# Reviewing a minibinder for a Methylococcaceae YigZ family protein

An arginine stands out at this site on the target, a YigZ family protein from Methylococcaceae. It follows three valines along a β-strand, placing a positive charge at the end of a hydrophobic stretch beside a helix.

Target sequence: MAFAYRIKTTKGTICRFHDAGEPSGTAGKPIFKYIEGHDLINVLCVVVRYLGGIKLGAGGLTRAYGNTAKQAIKEADIDEFIELARLSVVLDYKHLQSFEYNLKKFTGTIISKDFAGQVTLIVQLPESLVDEFLQVFPGRRVT

Starting minibinder, 73 residues: MKKVVNLPEGEALVTEVEGDDGSTYYAILLLIDSETGKVRPPKIEEIENVIKVIEFPPGTTVEEAIEEIKKKV

This is the structural model for those sequences.
């Protein structure tokens, strides 16, 4: 089985590809080129080949594996990677509904709710919107 | 501009392609958790002729997932 992957980490991007039993550079590398060419991260693509009786040269294999990865990516639902931040927000119960409504305006989602004397929320929103959000609502970044 | 594949948790995308050589190719897209470097727990849709069901326990690494797929192929 040939494969490729690309992972964004805090230290940078980790990538790997493997041709398995195919000739060097004919399977894993074509798969990786399509992942990289679409700027995809945090994905593993595995390609399995079931032989059909016609032998291909290296160029034919490269195209076949590449086209397989290309089609898989074409069928995928792809979104822009948005770096997210997590914030802790403490609210009185009477403000919860209004906050949830306004949170959506910042493309934010609620990760958890903790109901005690007040409501403590962990929310997640785009990093690019955190400064604007904190001008309107109380909150603290969470590690 | 970095991009991500949007898949439901526990799912893999399987794509079948017929090659000009008469071979059948299957691409399996799996998500990787960027914080742990592990494959997210997939719920693989039924793959009738190649890989019917591949379950990956929470915390499965990329290398472990590849080895499991190798066993099913």
């Amino acid at each position: 089985m040939a494969f490729a992957y690309r992972i964004k980490t805090t230290k940078g991007t980790i990538c790997r590809f493997h041709d398995a039993g195919e000739p060097s550079g004919t399977a894993g590398k074509p798969i990786f080129k399509y992942i990289e060419g679409h700027d995809l991260i945090n994905v593993l693509c595995v390609v399995v080949r079931y032989l059909g009786g016609i032998k291909l040269g290296a160029g034919g294999l490269t195209r076949a594996y590449g086209n397989t990865a290309k089609q898989a990516i074409k069928e995928a639902d792809i979104d822009e990677f948005i770096e997210l931040a997590r914030l802790s927000v403490v609210l009185d119960y009477k403000h919860l509904q209004s906050f949830e409504y306004n949170l959506k305006k910042f493309t934010g989602t609620i990760i958890s709710k903790d109901f005690a004397g007040q409501v403590t929320l962990i929310v997640q929103l785009p990093e690019s919107l955190v400064d604007e959000f904190l001008q309107v609502f109380p909150g603290r970044r969470v590690t | 501009m970095k991009k991500v594949v949007n898949l439901p948790e526990g799912e893999a995308l399987v794509t079948e392609v017929e090659g000009d050589d008469g071979s059948t190719y299957y691409a399996i897209l799996l998500l990787i958790d960027s914080e742990t470097g592990k494959v997210r727990p997939p719920k693989i849709e039924e793959i009738e002729n190649v890989i019917k069901v591949i379950e990956f326990p929470p915390g499965t690494t990329v290398e472990e997932a590849i080895e499991e797929i190798k066993k099913k192929v």

All structures and binding changes described here are computational predictions, not observations.

That arginine, target Arg49, forms a salt bridge with binder Asp21 and a hydrogen bond with binder Tyr25. The binder's third strand pairs with the target strand, its second strand lies against the target helix, and its N-terminus runs along target Asp77 to Phe81. Each round makes substitutions in the working design, meaning the best binder so far.

## Round 1: Positions 51 and 60

The Ile51→Leu and Thr60→Ile variant is predicted to bind more strongly than the starting design. In a binder loop, Leu51 trades a marginal contact with target Val48 for equally light ones with target Met1 and Val46. Binder Ile60 grazes target Tyr50, where the threonine had no lasting partner. Packing is lost at binder Val50 and Val62, so the contacts do not readily explain the gain. Both substitutions are carried forward.

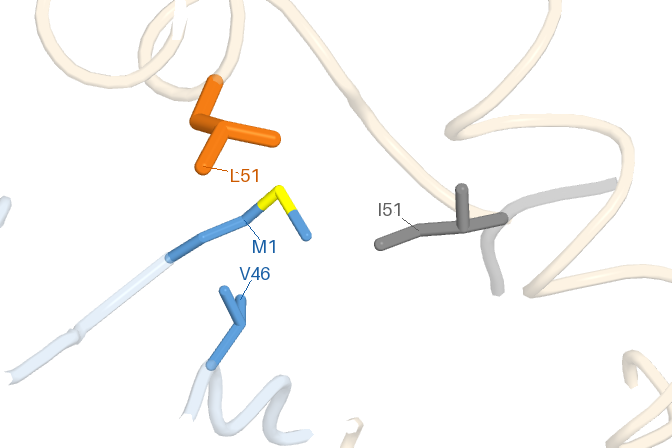
Ile51→Leu near target Met1 and Val46, with the old binder laid onto the new pose, the old side chain gray, the new one orange and target residues blue. Only one of the repeated predictions is pictured each time, with dashes for its possible hydrogen bonds; the text goes by what most predictions agree on, which may be fewer bonds.

## Round 2: Positions 25, 26 and 27

With Tyr25→Trp, Tyr26→Met and Ala27→Met, the binder is expected to bind far less strongly. In the working design's third strand, Tyr25 rests against target Val47, Arg49, Ala64, Tyr65 and Thr68, Tyr26 against target Tyr50, and Ala27 against target Thr68. The variant cannot be placed reliably and is dropped. Larger side chains at 25 and 27 may crowd the space between the target's strand and helix.

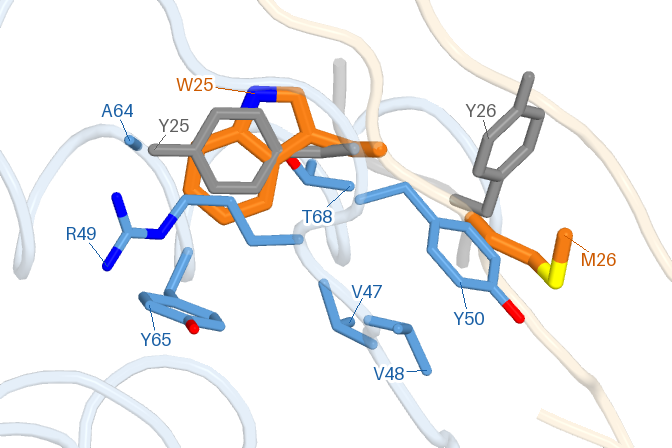
Tyr25→Trp and Tyr26→Met with target Val47, Arg49, Tyr50 and Tyr65.

## Round 3: Positions 2, 25 and 44

Computed for Lys2→Arg, Tyr25→Gln and Ile44→Leu: much weaker binding. No dependable pose emerges, and the working design stands. The substitutions at binder Lys2, beside target Phe81, and binder Ile44, on target Tyr5 and Ile7, are conservative. Losing the broad aromatic ring at 25 seems the likelier cause, though it is not tested alone.

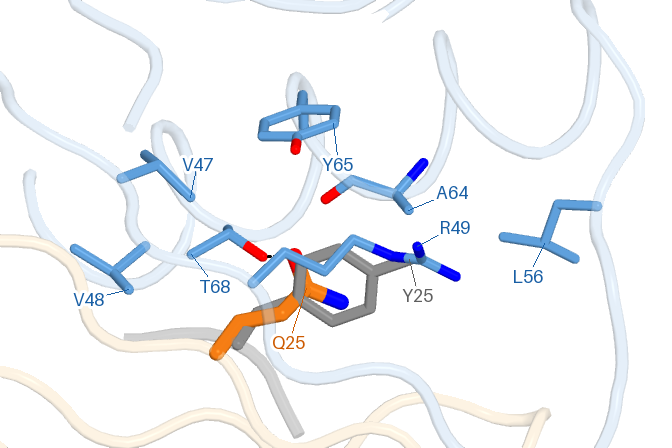
Tyr25→Gln among target Val47, Arg49, Ala64, Tyr65 and Thr68.

## Round 4: Positions 26, 27 and 34

For the binder carrying Tyr26→Trp, Ala27→Met and Ser34→Asn, modelled association is strongly disfavored relative to the working design. Binder Trp26 keeps the backbone hydrogen bond to target Val48 but loses the packing against target Tyr50. Binder Met27 reaches beyond target Thr68 to Cys45, Val47, Ala69 and Ala72, while binder Leu29 loses contact with that same Ala72. Binder Asn34 stays peripheral. Despite its extra contacts, the methionine may be displacing a neighbor. Nothing is kept.

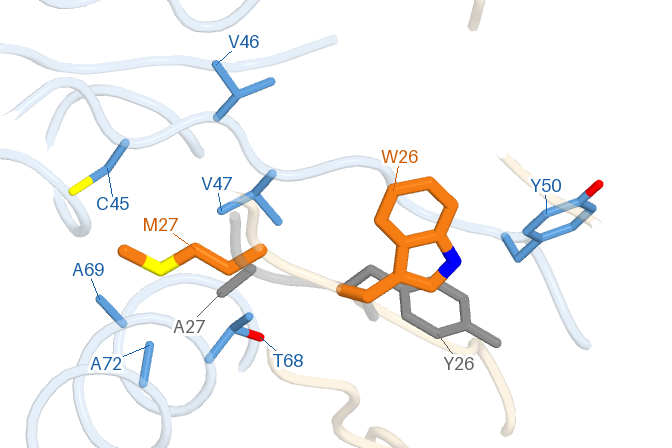
Ala27→Met and Tyr26→Trp with target Cys45, Val47, Tyr50, Thr68 and Ala72.

## Round 5: Positions 2, 29 and 56

The Lys2→Tyr, Leu29→Ala and Phe56→Tyr variant is expected to show far weaker binding than the working design. Binder Tyr2 removes a positive charge near target Arg6 and hydrogen-bonds to target Thr13, which looks helpful. However, binder Ala29 gives up the leucine's packing on target Cys45 and Ala72, binder Tyr56 leaves target Met1, and binder Thr15 loses target Glu75. A hydrophobic gap at 29 plausibly contributes, and the variant is set aside.

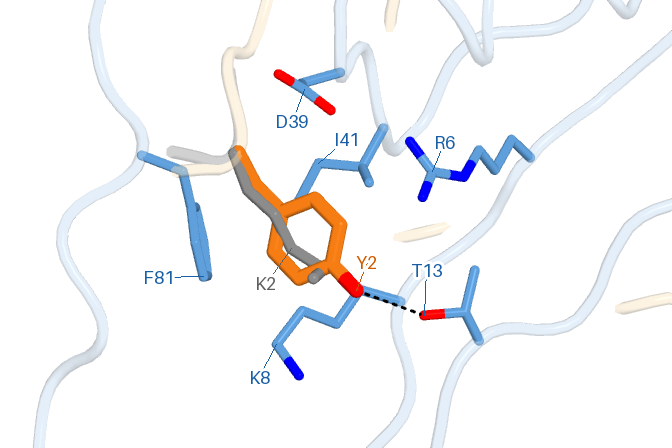
Lys2→Tyr with target Arg6, Lys8, Thr13, Ile41 and Phe81.

## Round 6: Positions 23 and 27

If the binder takes Ser23→Glu and Ala27→Tyr, it is predicted to bind much less strongly. Binder Ser23 normally hydrogen-bonds to the backbone of target Gly52, a short link that glutamate is unlikely to reproduce. Tyrosine is probably too large for the alanine's place against target Thr68. With the variant's pose uncertain, both ideas remain inferences, and neither substitution is retained.

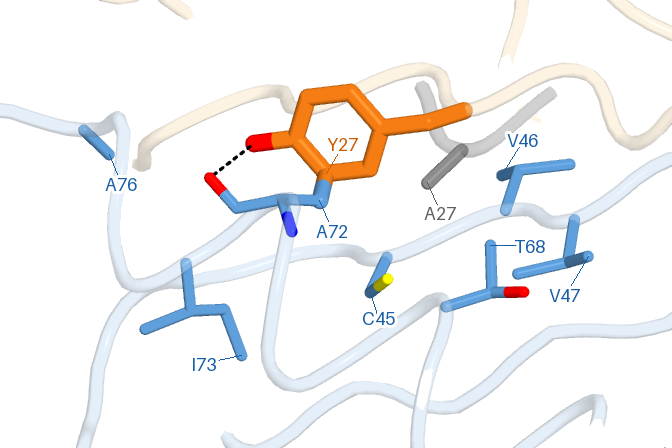
Ala27→Tyr with target Cys45, Val47, Thr68 and Ala72.

## Round 7: Positions 13 and 48

Computed for Leu13→Ile and Glu48→Arg: essentially unaltered binding. On the binder's second strand, Ile13 still meets target Glu75 and Ala76 and adds Ala72, which binder Leu29 loses. Binder Arg48 forfeits a loop salt bridge to target Arg16. Either that bridge matters little or changes in packing offset its loss. The working design is unchanged.

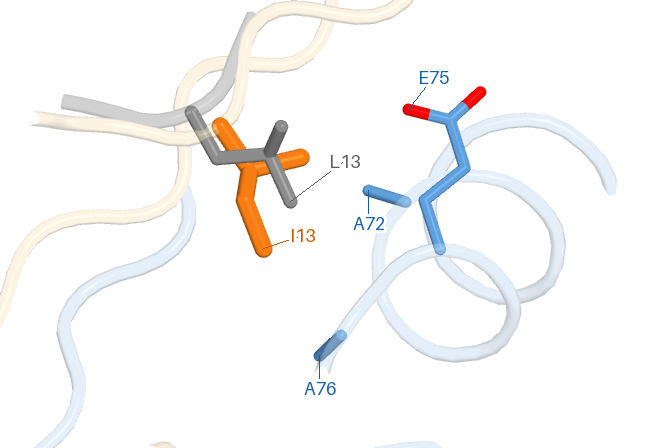
Leu13→Ile beside target Ala72, Glu75 and Ala76.

## Round 8: Positions 1 and 21

For the binder carrying Met1→Arg and Asp21→Glu, predicted association is on par with the working design. Binder Arg1 lies against target Glu80, as the methionine does. Binder Glu21 stays on target Ile54 and Leu56 but loses the Arg49 salt bridge and the backbone bond to Ile54. These loop links may be dispensable, unless the new arginine compensates. Neither substitution is adopted.

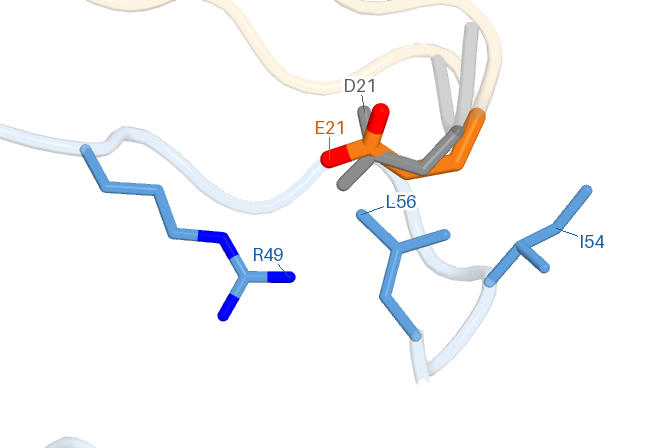
Asp21→Glu with target Arg49, Ile54 and Leu56.

## Round 9: Positions 26, 27 and 30

The Tyr26→Asn, Ala27→Val and Leu30→Lys variant is predicted to bind far more weakly. It has no trustworthy pose and is discarded. All three positions lie on the binder's pairing strand: asparagine removes the ring beside target Tyr50, valine adds bulk near target Thr68, and lysine puts a charge where leucine meets target Leu44. Any of these could be responsible.

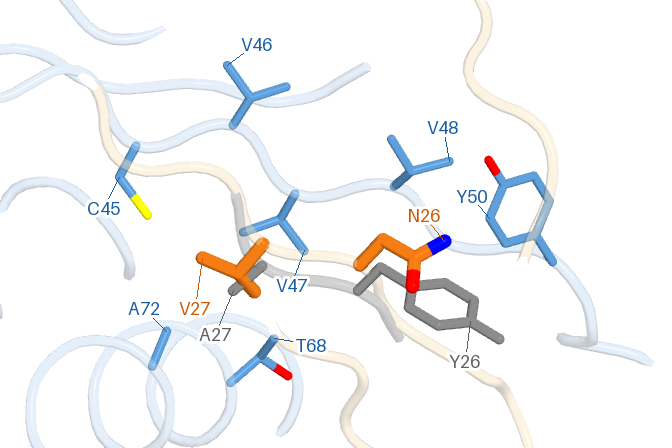
Ala27→Val and Tyr26→Asn with target Val47, Val48, Tyr50 and Thr68.

## Round 10: Positions 25, 29 and 44

Given Tyr25→Thr, Leu29→Gly and Ile44→Asn, the binder is expected to hold the target much less strongly. The original side chains cover, respectively, the target patches around Val47, Cys45 and Ile7. Their replacements offer less hydrophobic surface, and glycine may also loosen the third strand. The complex cannot be modelled with confidence, and the working design remains.

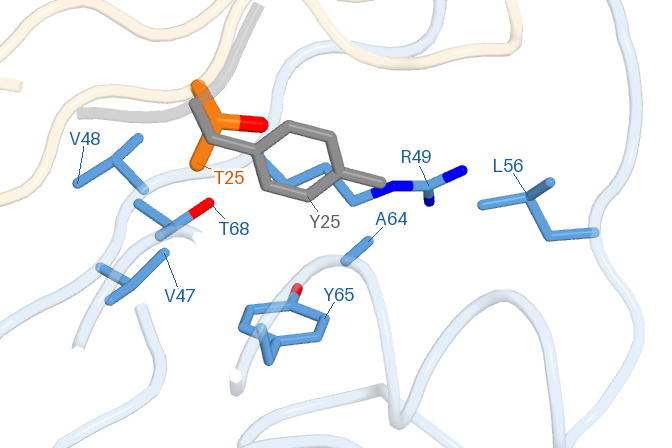
Tyr25→Thr with target Val47, Arg49, Tyr65 and Thr68.

## Round 11: Positions 6 and 30

Computed for Asn6→Trp and Leu30→Val: weaker binding. Binder Val30 preserves both the backbone bond and the packing with target Leu44. Binder Trp6, however, loses the asparagine's hydrogen bonds and packing with target Asp77 and Asp79, and binder Lys2 and Ala27 also shed packing. This suggests that the acidic patch suits a small polar residue better than a bulky ring. The pair is not kept.

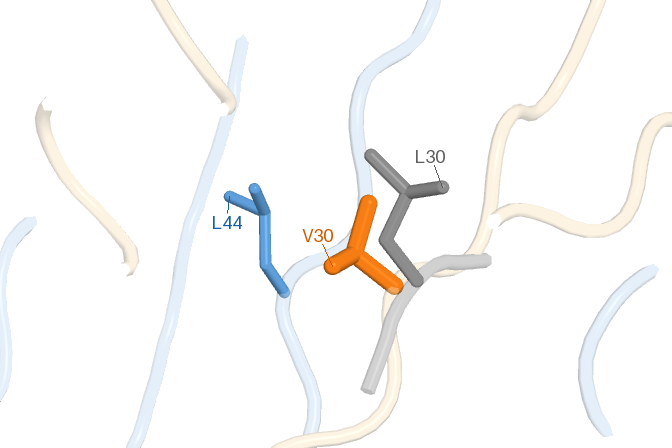
Leu30→Val against target Leu44.

## Round 12: Positions 1, 17 and 32

With Met1→Gln, Val17→Met and Ile32→Pro, modelled association is disfavored relative to the working design. Binder Ile32 contacts target Tyr5, Ile7, Asn42, Val43 and Leu44, whereas proline touches only Asn42 and loses the backbone bond to it. Proline has no amide hydrogen to donate, making it the likeliest cause. Binder Gln1 also leaves target Glu80, while binder Met17 stays on target Thr68 and Gln71. None goes forward.

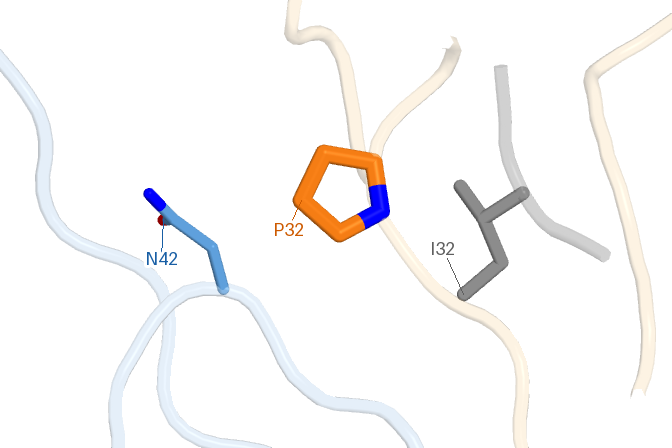
Ile32→Pro beside target Asn42, with the old binder laid onto the new pose.

## Round 13: Positions 29 and 56

The Leu29→Met and Phe56→Leu variant is expected to bind about as well as the working design, which stays in place. Binder Met29 keeps target Cys45 and Ala72 and adds Val43, and binder Leu56 still meets target Met1. Some packing disappears at binder Ala27 and Leu30. Compared with the alanine and glycine variants, this suggests that position 29 needs hydrophobic volume more than one exact shape.

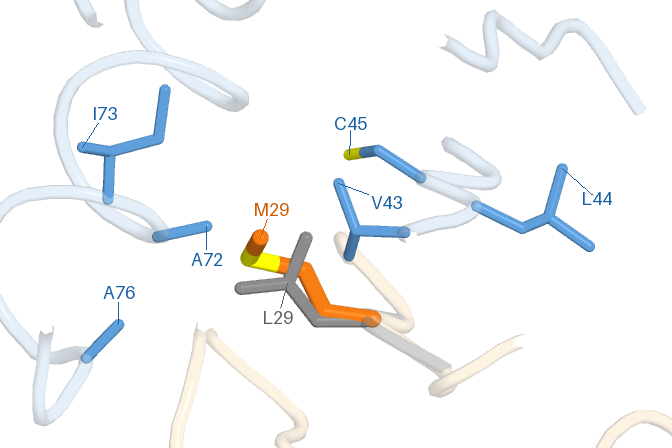
Leu29→Met with target Val43, Cys45 and Ala72.

## Round 14: Positions 15, 22 and 57

After Thr15→Glu, Gly22→Ile and Pro57→Arg, the binder is predicted to bind far less strongly. Binder Thr15 hydrogen-bonds to target Glu75, which a glutamate could repel. Binder Gly22 only brushes target Gly52, and binder Pro57 has no stable partner, but both may shape the binder's backbone. No reliable pose is available to weigh these possibilities, and the variant is dropped.

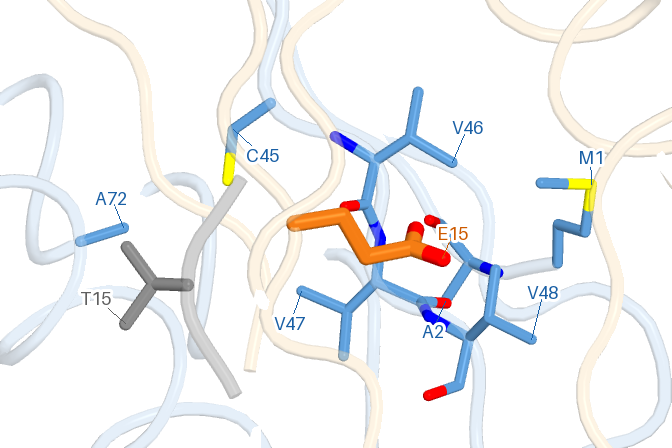
Thr15→Glu, with the variant laid onto the earlier design's pose and target Met1, Cys45, Val47 and Ala72 drawn.

## Round 15: Positions 32 and 60

Computed for Ile32→Leu and Ile60→Val: about the same binding. Unlike proline, binder Leu32 retains the backbone bond to target Asn42 and all the isoleucine's packing partners. Binder Val60 still just reaches target Tyr50. Similar aliphatic residues appear interchangeable here, and the working design keeps both isoleucines.

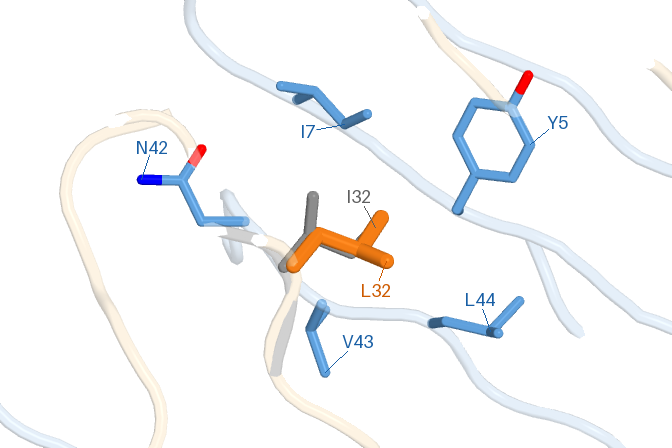
Ile32→Leu among target Tyr5, Ile7, Asn42, Val43 and Leu44.

## Round 16: Positions 15 and 69

For the binder carrying Thr15→Asn and Ile69→Leu, association is predicted to be less favorable. Binder Asn15 keeps target Ala72 but loses Gln71 and Glu75, including the hydrogen bond. In the binder's helix, Leu69 holds target Met1 and adds Val46. The cost probably lies at 15, where threonine combines a hydroxyl with a branched shape suited to strands. Neither substitution is kept.

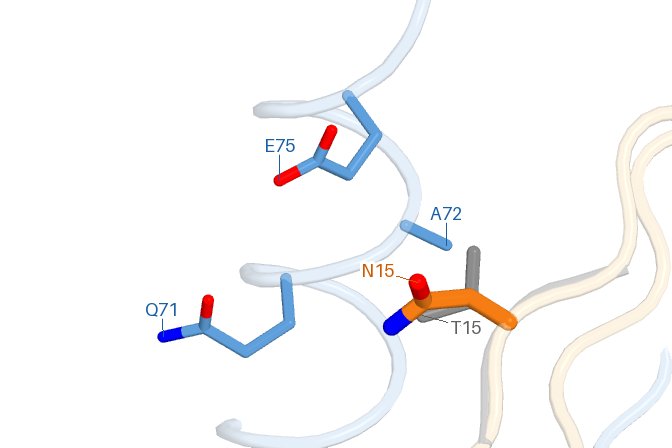
Thr15→Asn with target Gln71, Ala72 and Glu75.

## Round 17: Positions 16, 31 and 42

The Glu16→Arg, Leu31→Pro and Pro42→Ala variant is predicted to bind far more strongly than the working design. Before and after, binder positions 16 and 42 make no persistent target contact, and 31 only skims target Asn42. Elsewhere, binder Asn6 gains a hydrogen bond to target Asp77, binder Val50 gains packing and a backbone hydrogen bond with target Tyr50, and binder Ala27 loses target Thr68. Direct contacts do not explain the gain, which may reflect an adjustment of the binder's sheet. All three substitutions are carried forward, with none singled out.

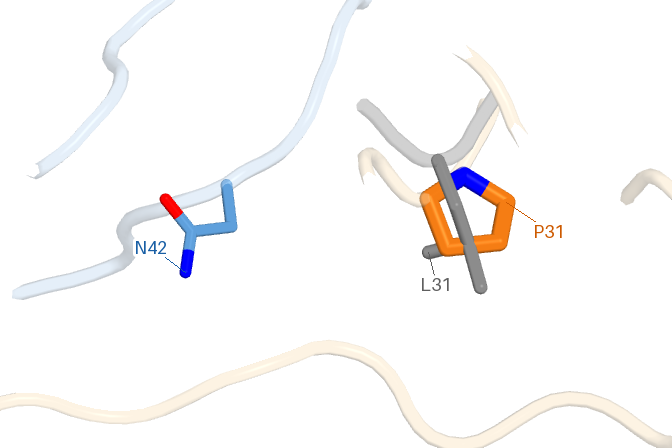
Leu31→Pro beside target Asn42.

## What the predictions favor

The best design overall comes from round 17. It carries Glu16→Arg, Leu31→Pro, Pro42→Ala, Ile51→Leu and Thr60→Ile, has a confidently modelled interface, and is predicted to bind far more strongly than the start.

Final sequence: MKKVVNLPEGEALVTRVEGDDGSTYYAILLPIDSETGKVRPAKIEEIENVLKVIEFPPGITVEEAIEEIKKKV

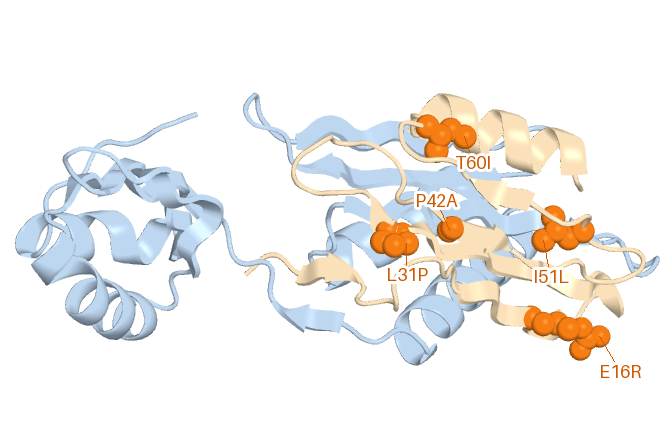
The final complex, with the target pale blue, the binder pale orange and side chains that differ from the start as orange spheres.

The predictions favor a binder whose residues 24 to 32 pair with target Asn42 to Tyr50, supported by backbone bonds from its N-terminus. Both gains come from peripheral positions and leave the main contact residues in place.

Because substitutions come in groups, individual preferences are inferred. In the binder, they point to tyrosine at 25 against target Val47 and Arg49, tyrosine at 26 beside target Tyr50, and a small alanine at 27. Hydrophobic side chains suit the rest of that strand's contacts: leucine or methionine at 29, leucine at 30, and isoleucine or leucine at 32. Small hydrogen-bonding residues, binder Asn6 and Thr15, suit the target's acidic flank. The predictions argue against bulk at 6 or 27, replacing Tyr25, shrinking 29, charge at 15 or 30, and proline at 32, where the backbone hydrogen-bonds to the target.